The starting design was a 115-residue nanobody modelled against an AlpA family transcriptional regulator from Pseudomonas.

Target sequence: MDFIHTDSPPIFLLRLRDVMDRVGLRSSAIYQSVQRGTFPKPIRLGDSASVAWLDQEVDAWLRTRLMSRPPNPPPRKRRLKGGHEGGQIND

Starting nanobody: QVQLQESGGGLVQPGGSLRLSCAASGSGIRIYRMGWYRQPPGKQREWVATINDLGNIKYADSVKGRFAISRDNAKNTVYLQMNDLKPEDTAVYYCNAYGLLLNSWGQGTQVTVSS

Here is the predicted structure of the unmutated complex.
Amino acid sequence: MDFIHTDSPPIFLLRLRDVMDRVGLRSSAIYQSVQRGTFPKPIRLGDSASVAWLDQEVDAWLRTRLMSRPPNPPPRKRRLKGGHEGGQIND
Amino acid sequence: QVQLQESGGGLVQPGGSLRLSCAASGSGIRIYRMGWYRQPPGKQREWVATINDLGNIKYADSVKGRFAISRDNAKNTVYLQMNDLKPEDTAVYYCNAYGLLLNSWGQGTQVTVSS
Repeated sequence: MDFIHTDSPPIFLLRLRDVMDRVGLRSSAIYQSVQRGTFPKPIRLGDSASVAWLDQEVDAWLRTRLMSRPPNPPPRKRRLKGGHEGGQIND
Repeated sequence: QVQLQESGGGLVQPGGSLRLSCAASGSGIRIYRMGWYRQPPGKQREWVATINDLGNIKYADSVKGRFAISRDNAKNTVYLQMNDLKPEDTAVYYCNAYGLLLNSWGQGTQVTVSS
């Protein structure tokens, strides 16, 4: 725990608007992902219905998506069909 | 990648003031937070103050009310105004910039508070 207290950044809270700006999703997509368990759950602020997200959890979610990006698709190949096997030999 | 350059350290008497600066330069990587850490002699590095990209600020309890962090977005620079300095504030002060793919540190600037 001493390492966390001496070298860890503080915790900042992000409200829904801040999360939307950081991740580029609309509110409905964020809440759907929370329901599906694919986005961090918010925490409740005090006794109110207001919620916020831990910025480190939102950032970790973003990093995971960057690491799982699919590779660039290969260049589209021109299709060779059997119907022209005699017509295009050495192109 | 972001390069950080601290300045403004020095020797000051107890009760005095110093203003540290940290200029960030480099590619256009988005910075979520900038902050100050310090390493007192013979101790572990400790967090001092942070300002995030929304303008929210947090301070370590030991410096609240005496230190003020601020940011000049036009210059990509953060400042730490240190008032009412005490001998226990003696340390090397490090600037940090944190983001999605970014965790850069400056080389540090010495602050010495001594009679």

Numbering runs sequentially along each chain, not by an antibody scheme. Every structure and outcome here was computed, not measured in the lab.

The nanobody sat across a target loop and the neighboring helices. Its Trp47, Thr50, Asn52, Asn56 and Lys58 gathered around Pro10 and Phe12 in that loop, while its Arg33 touched the loop and paired with target Asp55. Binder Arg30 and Asp53 formed salt bridges with target Asp21 and Arg22, respectively, and binder Tyr32 lay against target Arg22 and Asp59. CDR3 met the helical stretch carrying target Leu62, Arg63 and Leu66.

Each variant was built on the parent, the best design at that point, and its edits were kept only if it came out ahead.

## Variant 1

Adding p.Thr50Tyr + p.Tyr98Glu + p.Leu100Tyr was predicted to make binding much weaker. No reliable pose emerged, so the new contacts were unknown. In the parent, CDR2's Thr50 touched target Pro10 and Phe12, while CDR3's Tyr98 and Leu100 engaged target Arg63. Glutamate could in principle pair with that arginine, but two bulky new tyrosines may have crowded the interface.

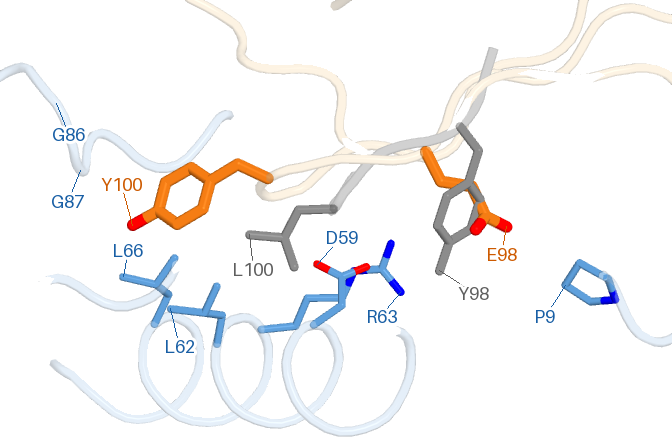
The p.Leu100Tyr and p.Tyr98Glu edits near target Asp59, Leu62, Arg63 and Leu66, with old side chains gray, new ones orange and target residues blue. Each close-up shows one of several predicted models, with close polar atoms joined by dashes; the text goes by what most predictions agree on, which may be fewer bonds.

## Variant 2

For predicted binding, p.Arg33Tyr + p.Thr50Phe + p.Asn56Val was strongly detrimental. The complex could not be placed with confidence. All three original residues touched target Phe12, and CDR1's Arg33 also bonded to the target's Pro10 backbone and Asp55. Tyrosine cannot form that salt bridge, which was one plausible cost.

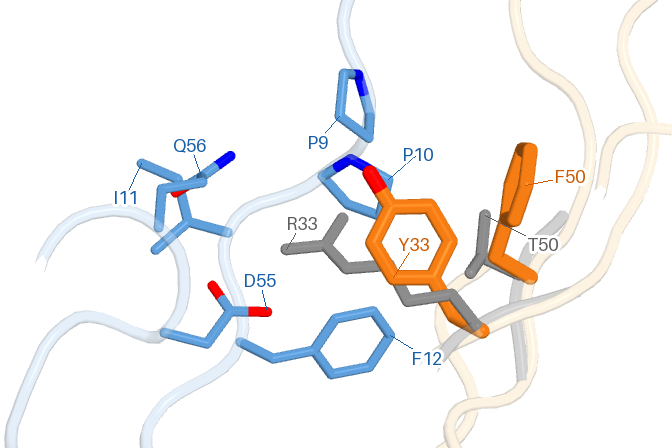
The p.Arg33Tyr and p.Thr50Phe edits laid onto the parent's pose, near target Pro10, Phe12 and Asp55.

## Variant 3

For the binder carrying p.Arg33Phe + p.Leu100Trp, modelled association was heavily disfavored relative to the parent. No dependable pose resulted. Phenylalanine removed the charge facing target Asp55, and tryptophan may have been too large for Leu100's place against target Leu62, Arg63 and Leu66. Either could have sufficed.

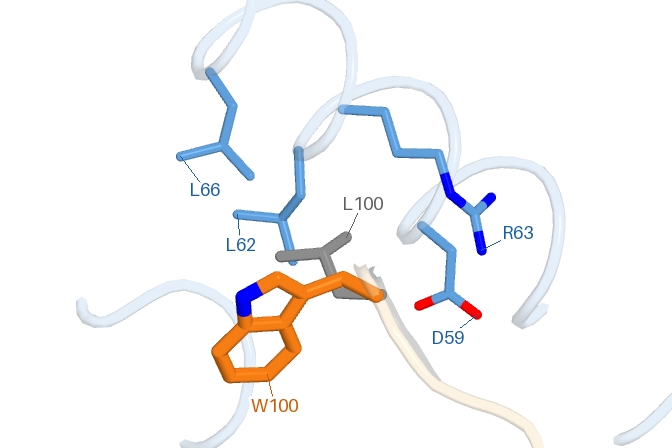
The p.Leu100Trp edit laid onto the parent's pose, beside target Leu62, Arg63 and Leu66.

## Variant 4

The p.Asn52Gln + p.Leu100Tyr variant's predicted affinity sank far below the parent's. Its placement was uncertain. Glutamine lengthened a CDR2 side chain that had rested on target Phe12. This was another loss with an aromatic at binder position 100, though again a second edit could have been responsible.

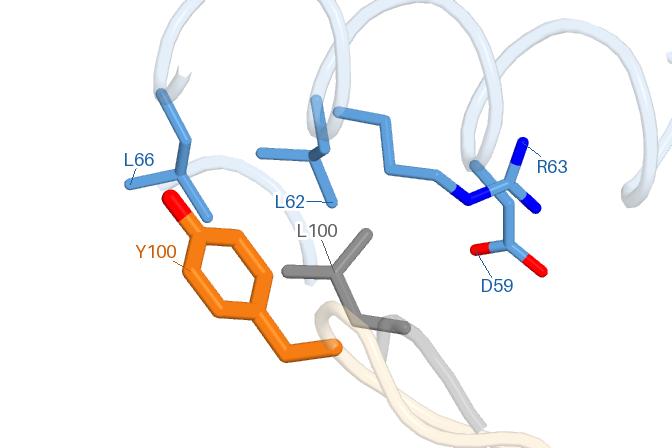
The p.Leu100Tyr edit near target Leu62, Arg63 and Leu66.

## Variant 5

Once p.Tyr32Gly + p.Leu54Ser + p.Leu102Glu was introduced, the computed interaction weakened sharply. No convincing complex formed. Glycine removed the CDR1 ring lying against target Arg22 and Asp59, and serine shortened the CDR2 residue touching target Asp18. Binder Leu102 had no consistent contact, so lost packing at the other two sites seemed the simpler explanation.

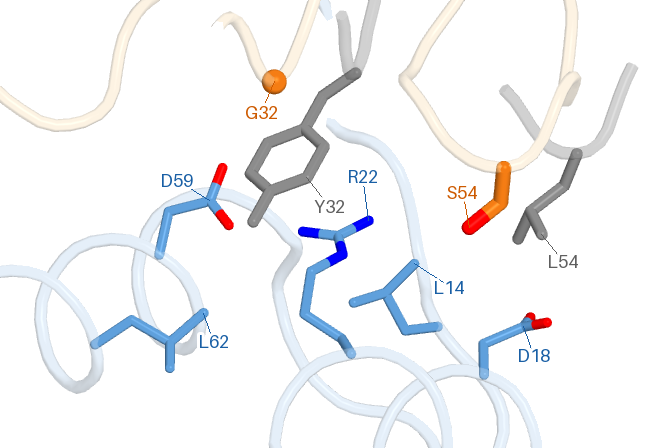
The p.Tyr32Gly and p.Leu54Ser edits near target Asp18, Arg22 and Asp59.

## Variant 6

Adding p.Arg30Phe + p.Arg33Leu + p.Asp53Glu was expected to make binding far weaker. The pose was unresolved. Each edit altered a salt bridge: the binder's arginines had paired with target Asp21 and Asp55, and its Asp53 with target Arg22. Glutamate kept its charge, but hydrophobic replacements for both arginines probably suited the target's acids poorly.

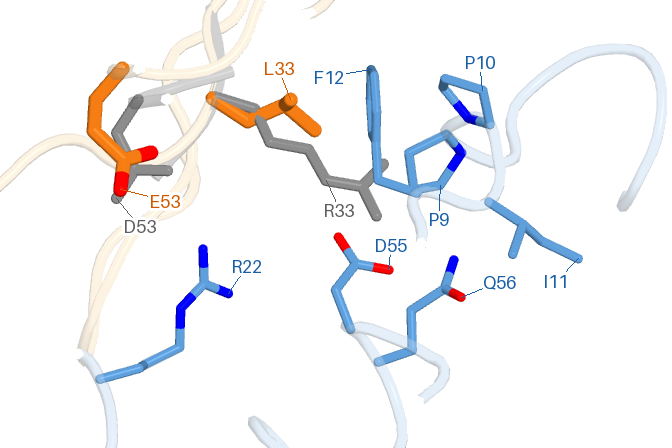
The p.Arg33Leu and p.Asp53Glu edits laid onto the parent's pose, near target Phe12, Arg22 and Asp55.

## Variant 7

In the prediction, p.Tyr32His + p.Asn52Asp + p.Leu100Ile was very detrimental to binding. These modest-looking swaps left no trustworthy pose. Histidine offered a smaller ring to target Arg22 and Asp59, aspartate put a charge where the binder had met target Phe12, and isoleucine changed the branching of the side chain facing target Leu62. Their effects could not be separated.

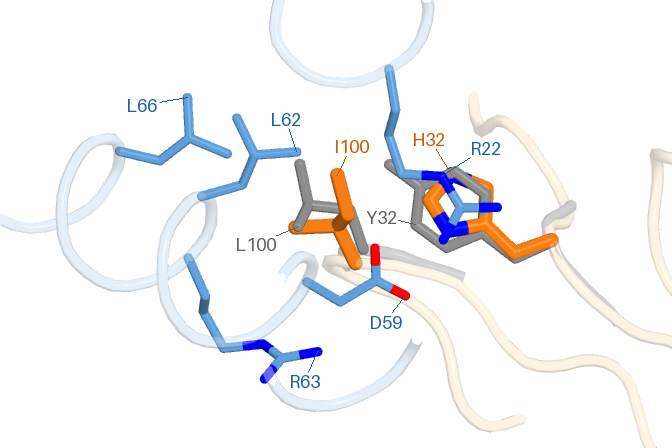
The p.Leu100Ile and p.Tyr32His edits near target Arg22, Asp59, Leu62 and Leu66.

## Variant 8

With p.Leu54Met + p.Ile57Gly in CDR2, predicted association was disfavored relative to the parent. Met54 still touched target Asp18, but Gly57 lost isoleucine's marginal contact with target Phe12, and binder Arg30 came close to the like-charged target Arg22. These small shifts explained little, although glycine may have loosened the binder's loop.

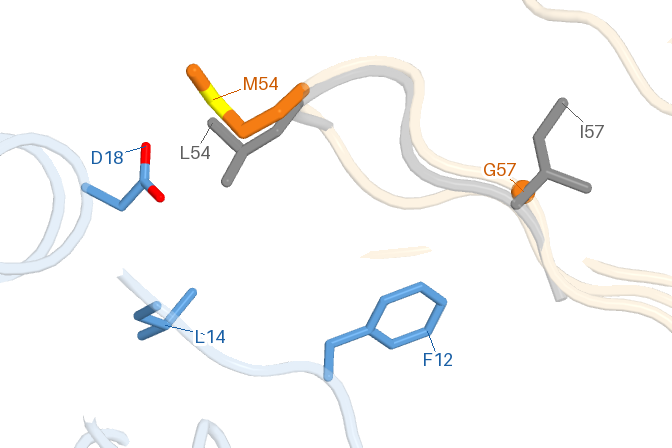
The p.Leu54Met and p.Ile57Gly edits near target Phe12, Leu14 and Asp18.

## Variant 9

The p.Thr50Ile + p.Lys58His + p.Leu100Gln variant's computed affinity fell below the parent's. Ile50 and His58 kept their contacts with the target loop. Gln100 retained only target Leu66, losing Leu62 and Arg63, including the backbone hydrogen bond, which suggested that a polar side chain fitted poorly there. Binder Arg33 also traded its bond to the target's Pro10 backbone for a salt bridge with target Asp59, close to the positive target Arg22.

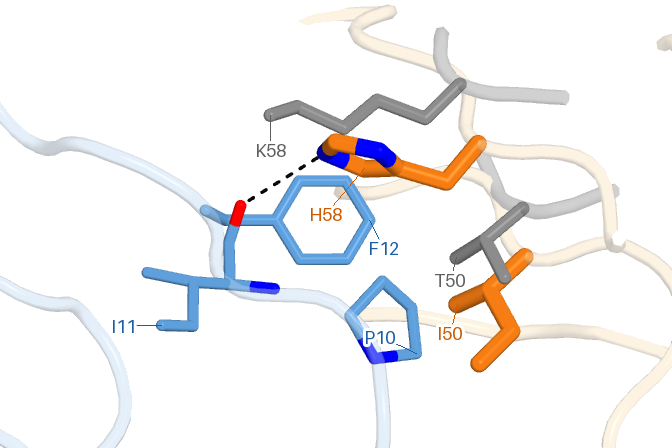
The p.Lys58His and p.Thr50Ile edits beside target Pro10, Ile11 and Phe12.

## Variant 10

With p.Ile57Tyr + p.Leu100Ser in place, the modelled interaction weakened greatly. No pose could be trusted. Tyrosine added bulk where the binder had only grazed target Phe12, while serine was probably too small and polar to replace leucine against target Leu62 and Leu66.

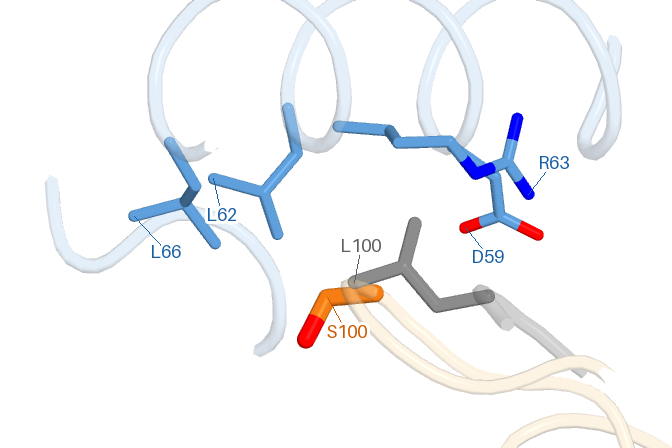
The p.Leu100Ser edit near target Leu62, Arg63 and Leu66.

## Variant 11

Adding p.Tyr32Arg + p.Tyr98Trp + p.Gly99Lys was predicted to make binding weaker. Arg32 gained a salt bridge with target Asp59 but sat against the like-charged target Arg22. Trp98 touched target Pro9, and both it and Lys99 lost their predecessors' hydrogen bonds to target Arg63. Binder Arg30 lost target Asp21, and binder Leu100 lost target Leu66. One new ion pair apparently could not cover those costs.

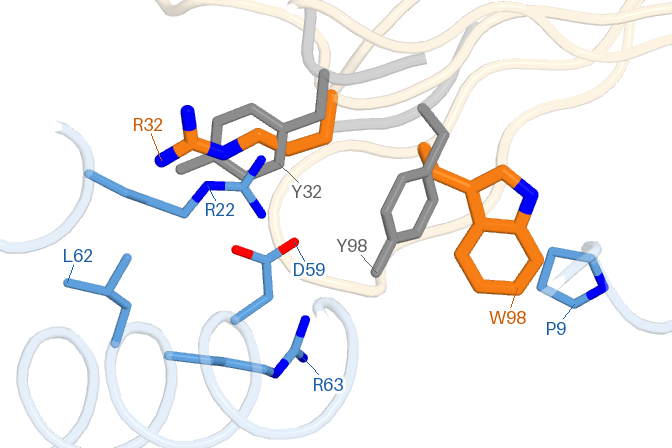
The p.Tyr32Arg and p.Tyr98Trp edits near target Pro9, Arg22, Asp59 and Arg63.

## Variant 12

For predicted binding, p.Thr50Val + p.Leu101Glu was beneficial. Valine, nearly threonine's shape but nonpolar, kept target Pro10 and Phe12, and CDR3's Glu101 still touched target Leu66. Elsewhere, binder Lys58 lost its hydrogen bond to the target's Ile11 backbone, and binder Arg30 approached target Arg22. The contacts did not explain the gain. This variant became the parent.

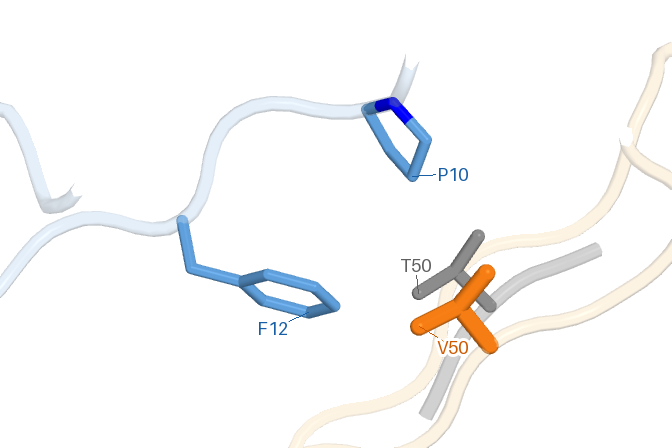
The p.Thr50Val edit beside target Pro10 and Phe12.

## Variant 13

For the binder carrying p.Val50Thr + p.Ile57Val + p.Leu100Phe, computed association was strongly disfavored relative to the new parent. No clear pose emerged. Threonine had fitted position 50 in the starting design, and Ile57 only brushed target Phe12, so the ring replacing Leu100 against the target helix was the likeliest cause, though it was not isolated.

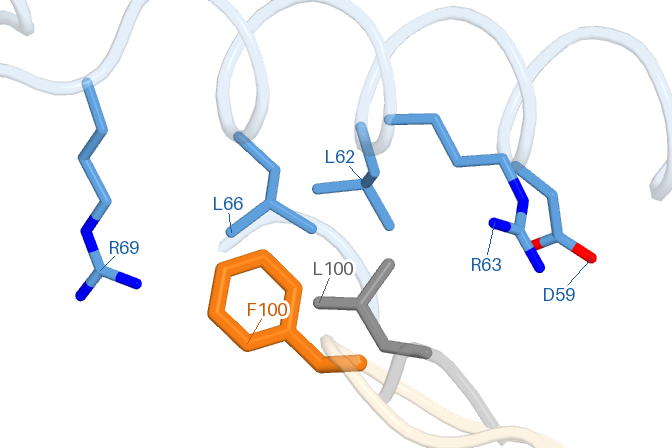
The p.Leu100Phe edit near target Leu62, Arg63, Leu66 and Arg69.

## Variant 14

The p.Asn56Val + p.Tyr98Trp variant's expected affinity dropped far below the parent's. Val56 kept target Phe12. Trp98 lay against target Asp59 and Arg63 but lacked tyrosine's hydrogen bond to the latter, a possible cost. Yet binder Lys58 regained its bond to target Ile11, and binder Arg30 moved away from target Arg22, so the contacts hardly accounted for so large a drop.

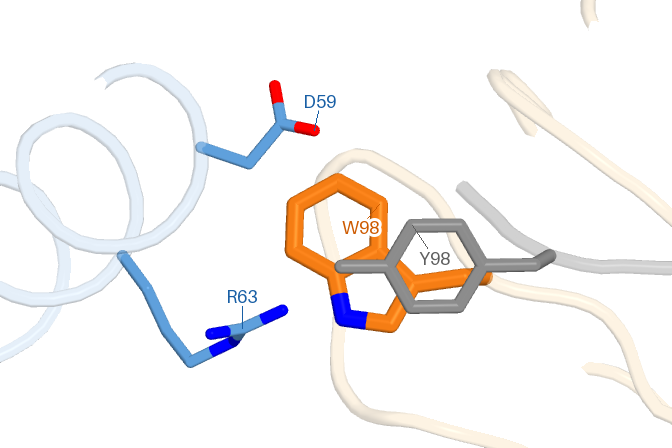
The p.Tyr98Trp edit beside target Asp59 and Arg63.

## Variant 15

Once p.Tyr32Phe + p.Asn52Tyr was introduced, the predicted interaction weakened severely. The binder found no settled position. Phenylalanine removed only a hydroxyl near target Arg22 and Asp59, whereas tyrosine added a whole ring beside target Phe12. Crowding was plausible, but the hydroxyl may also have mattered between two charged residues.

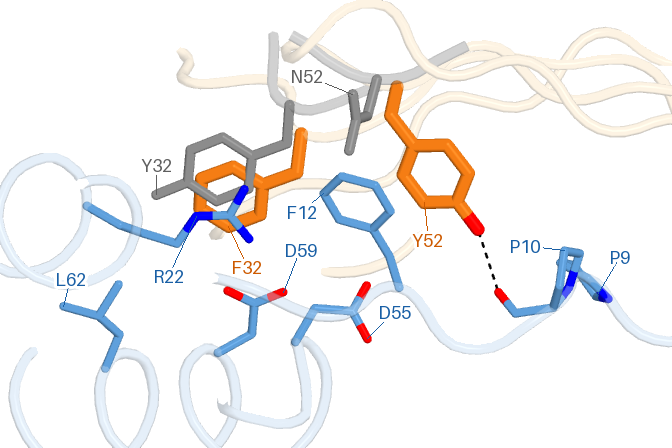
The p.Tyr32Phe and p.Asn52Tyr edits near target Phe12, Arg22 and Asp59.

## Variant 16

Adding p.Arg33Lys + p.Leu102Phe was predicted to make binding tighter. Lysine preserved arginine's contacts with the target: the Pro10 backbone bond, Phe12 and the Asp55 salt bridge. Phe102, like leucine, made no lasting contact. Binder Lys58 regained the target's Ile11 backbone, and binder Tyr98 gained a hydrogen bond to target Asp59. Those bonds may have helped, though neither edit could be credited alone. Both were carried into the new parent.

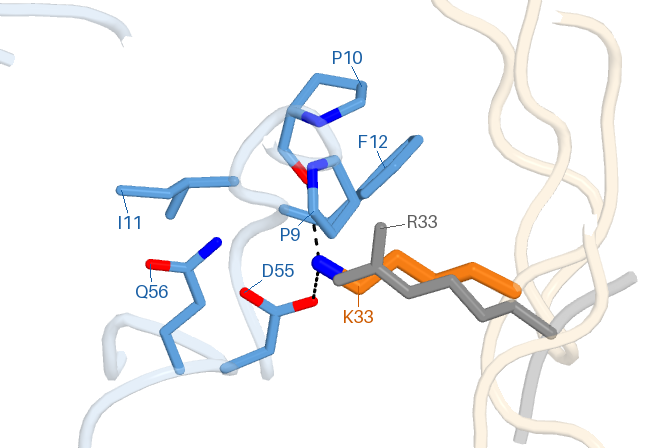
The p.Arg33Lys edit near target Pro10, Phe12 and Asp55.

## Variant 17

For modelled binding, p.Ile29Ser + p.Val50Thr + p.Glu101Leu was beneficial. Positions 50 and 101 returned to their starting residues with the same target partners, and CDR1 position 29 stayed out of steady contact. Binder Tyr37 gained a hydrogen bond to the target's Ser8 backbone, Tyr98 reached target Pro9, and Leu100 reached target Asp59. Binder Arg30 left target Arg22, while Tyr98 lost its bond to target Asp59. The gain may have come from a slight reseating, and this variant became the parent.

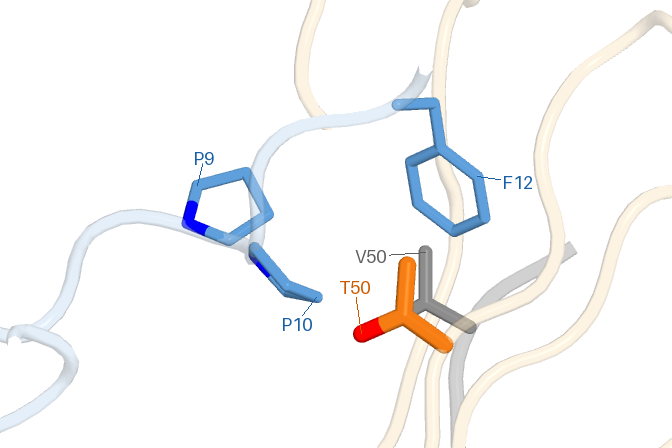
The p.Val50Thr edit near target Pro9, Pro10 and Phe12.

## Variant 18

With p.Tyr32Gly + p.Asn56Pro, predicted association was heavily disfavored relative to the parent. Gly32 lost tyrosine's contacts with target Arg22 and Asp59, and binder Arg30 drifted back toward target Arg22. Pro56 still touched target Phe12. The missing ring was the obvious suspect, although proline could also have strained CDR2.

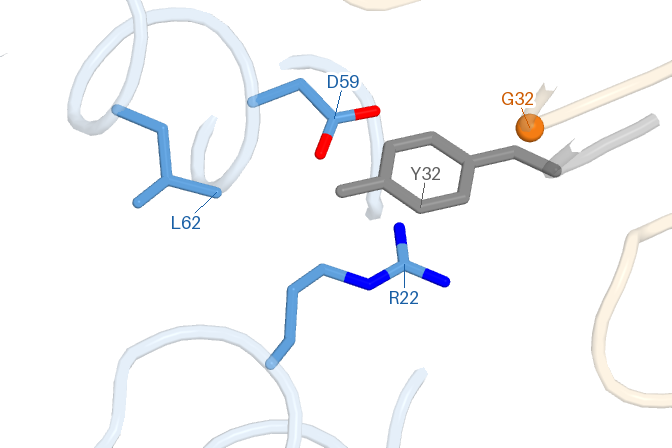
The p.Tyr32Gly edit near target Arg22, Asp59 and Leu62.

## The final design

The best design was variant 17, which had a confidently modelled interface and was predicted to bind far better than the start.

Final nanobody: QVQLQESGGGLVQPGGSLRLSCAASGSGSRIYKMGWYRQPPGKQREWVATINDLGNIKYADSVKGRFAISRDNAKNTVYLQMNDLKPEDTAVYYCNAYGLLFNSWGQGTQVTVSS

Its net edits were p.Ile29Ser + p.Arg33Lys + p.Leu102Phe. Only Lys33 consistently touched the target, so part of the gain may have been indirect. Framework residues contributed too, with binder Arg45 forming a salt bridge to target Asp7 and binder Trp105 resting against the same residue.

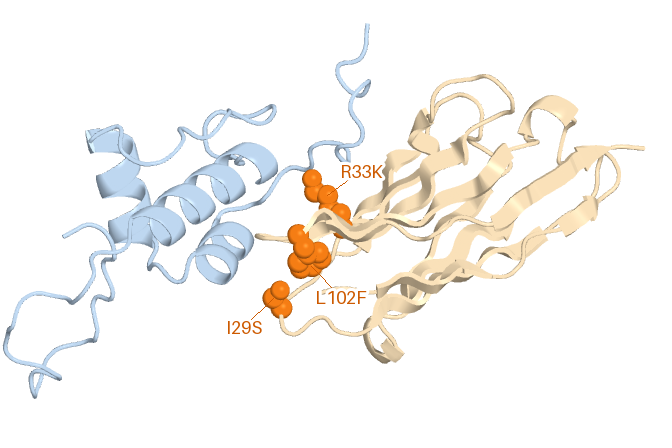
The final complex, with the target pale blue, the binder pale orange and side chains that differ from the start as orange spheres.

## What this target wants

No edit was tested alone, so these preferences are inferred from combinations.

Around target Pro10 and Phe12, the predictions favored compact binder residues: threonine or valine at 50 and asparagine at 52 and 56, flanked by Trp47 and Lys58. Position 33 did best with a positive side chain, lysine or arginine, reaching target Asp55. The best design also kept binder Arg30 paired with target Asp21, and binder Asp53 with target Arg22.

On the helices, the predictions favored binder Tyr32 against target Arg22 and Asp59, Tyr98 and Gly99 hydrogen bonding to target Arg63, and Leu100 against target Leu62, Arg63 and Leu66. Binder position 101 tolerated leucine or glutamate.

They argued against aromatics at binder positions 50 and 52, losing the charge at 33, and replacing Tyr32, Tyr98 or Leu100. Every variant that changed Leu100, whether to something larger, smaller, polar or merely branched differently, was predicted to bind worse than its parent.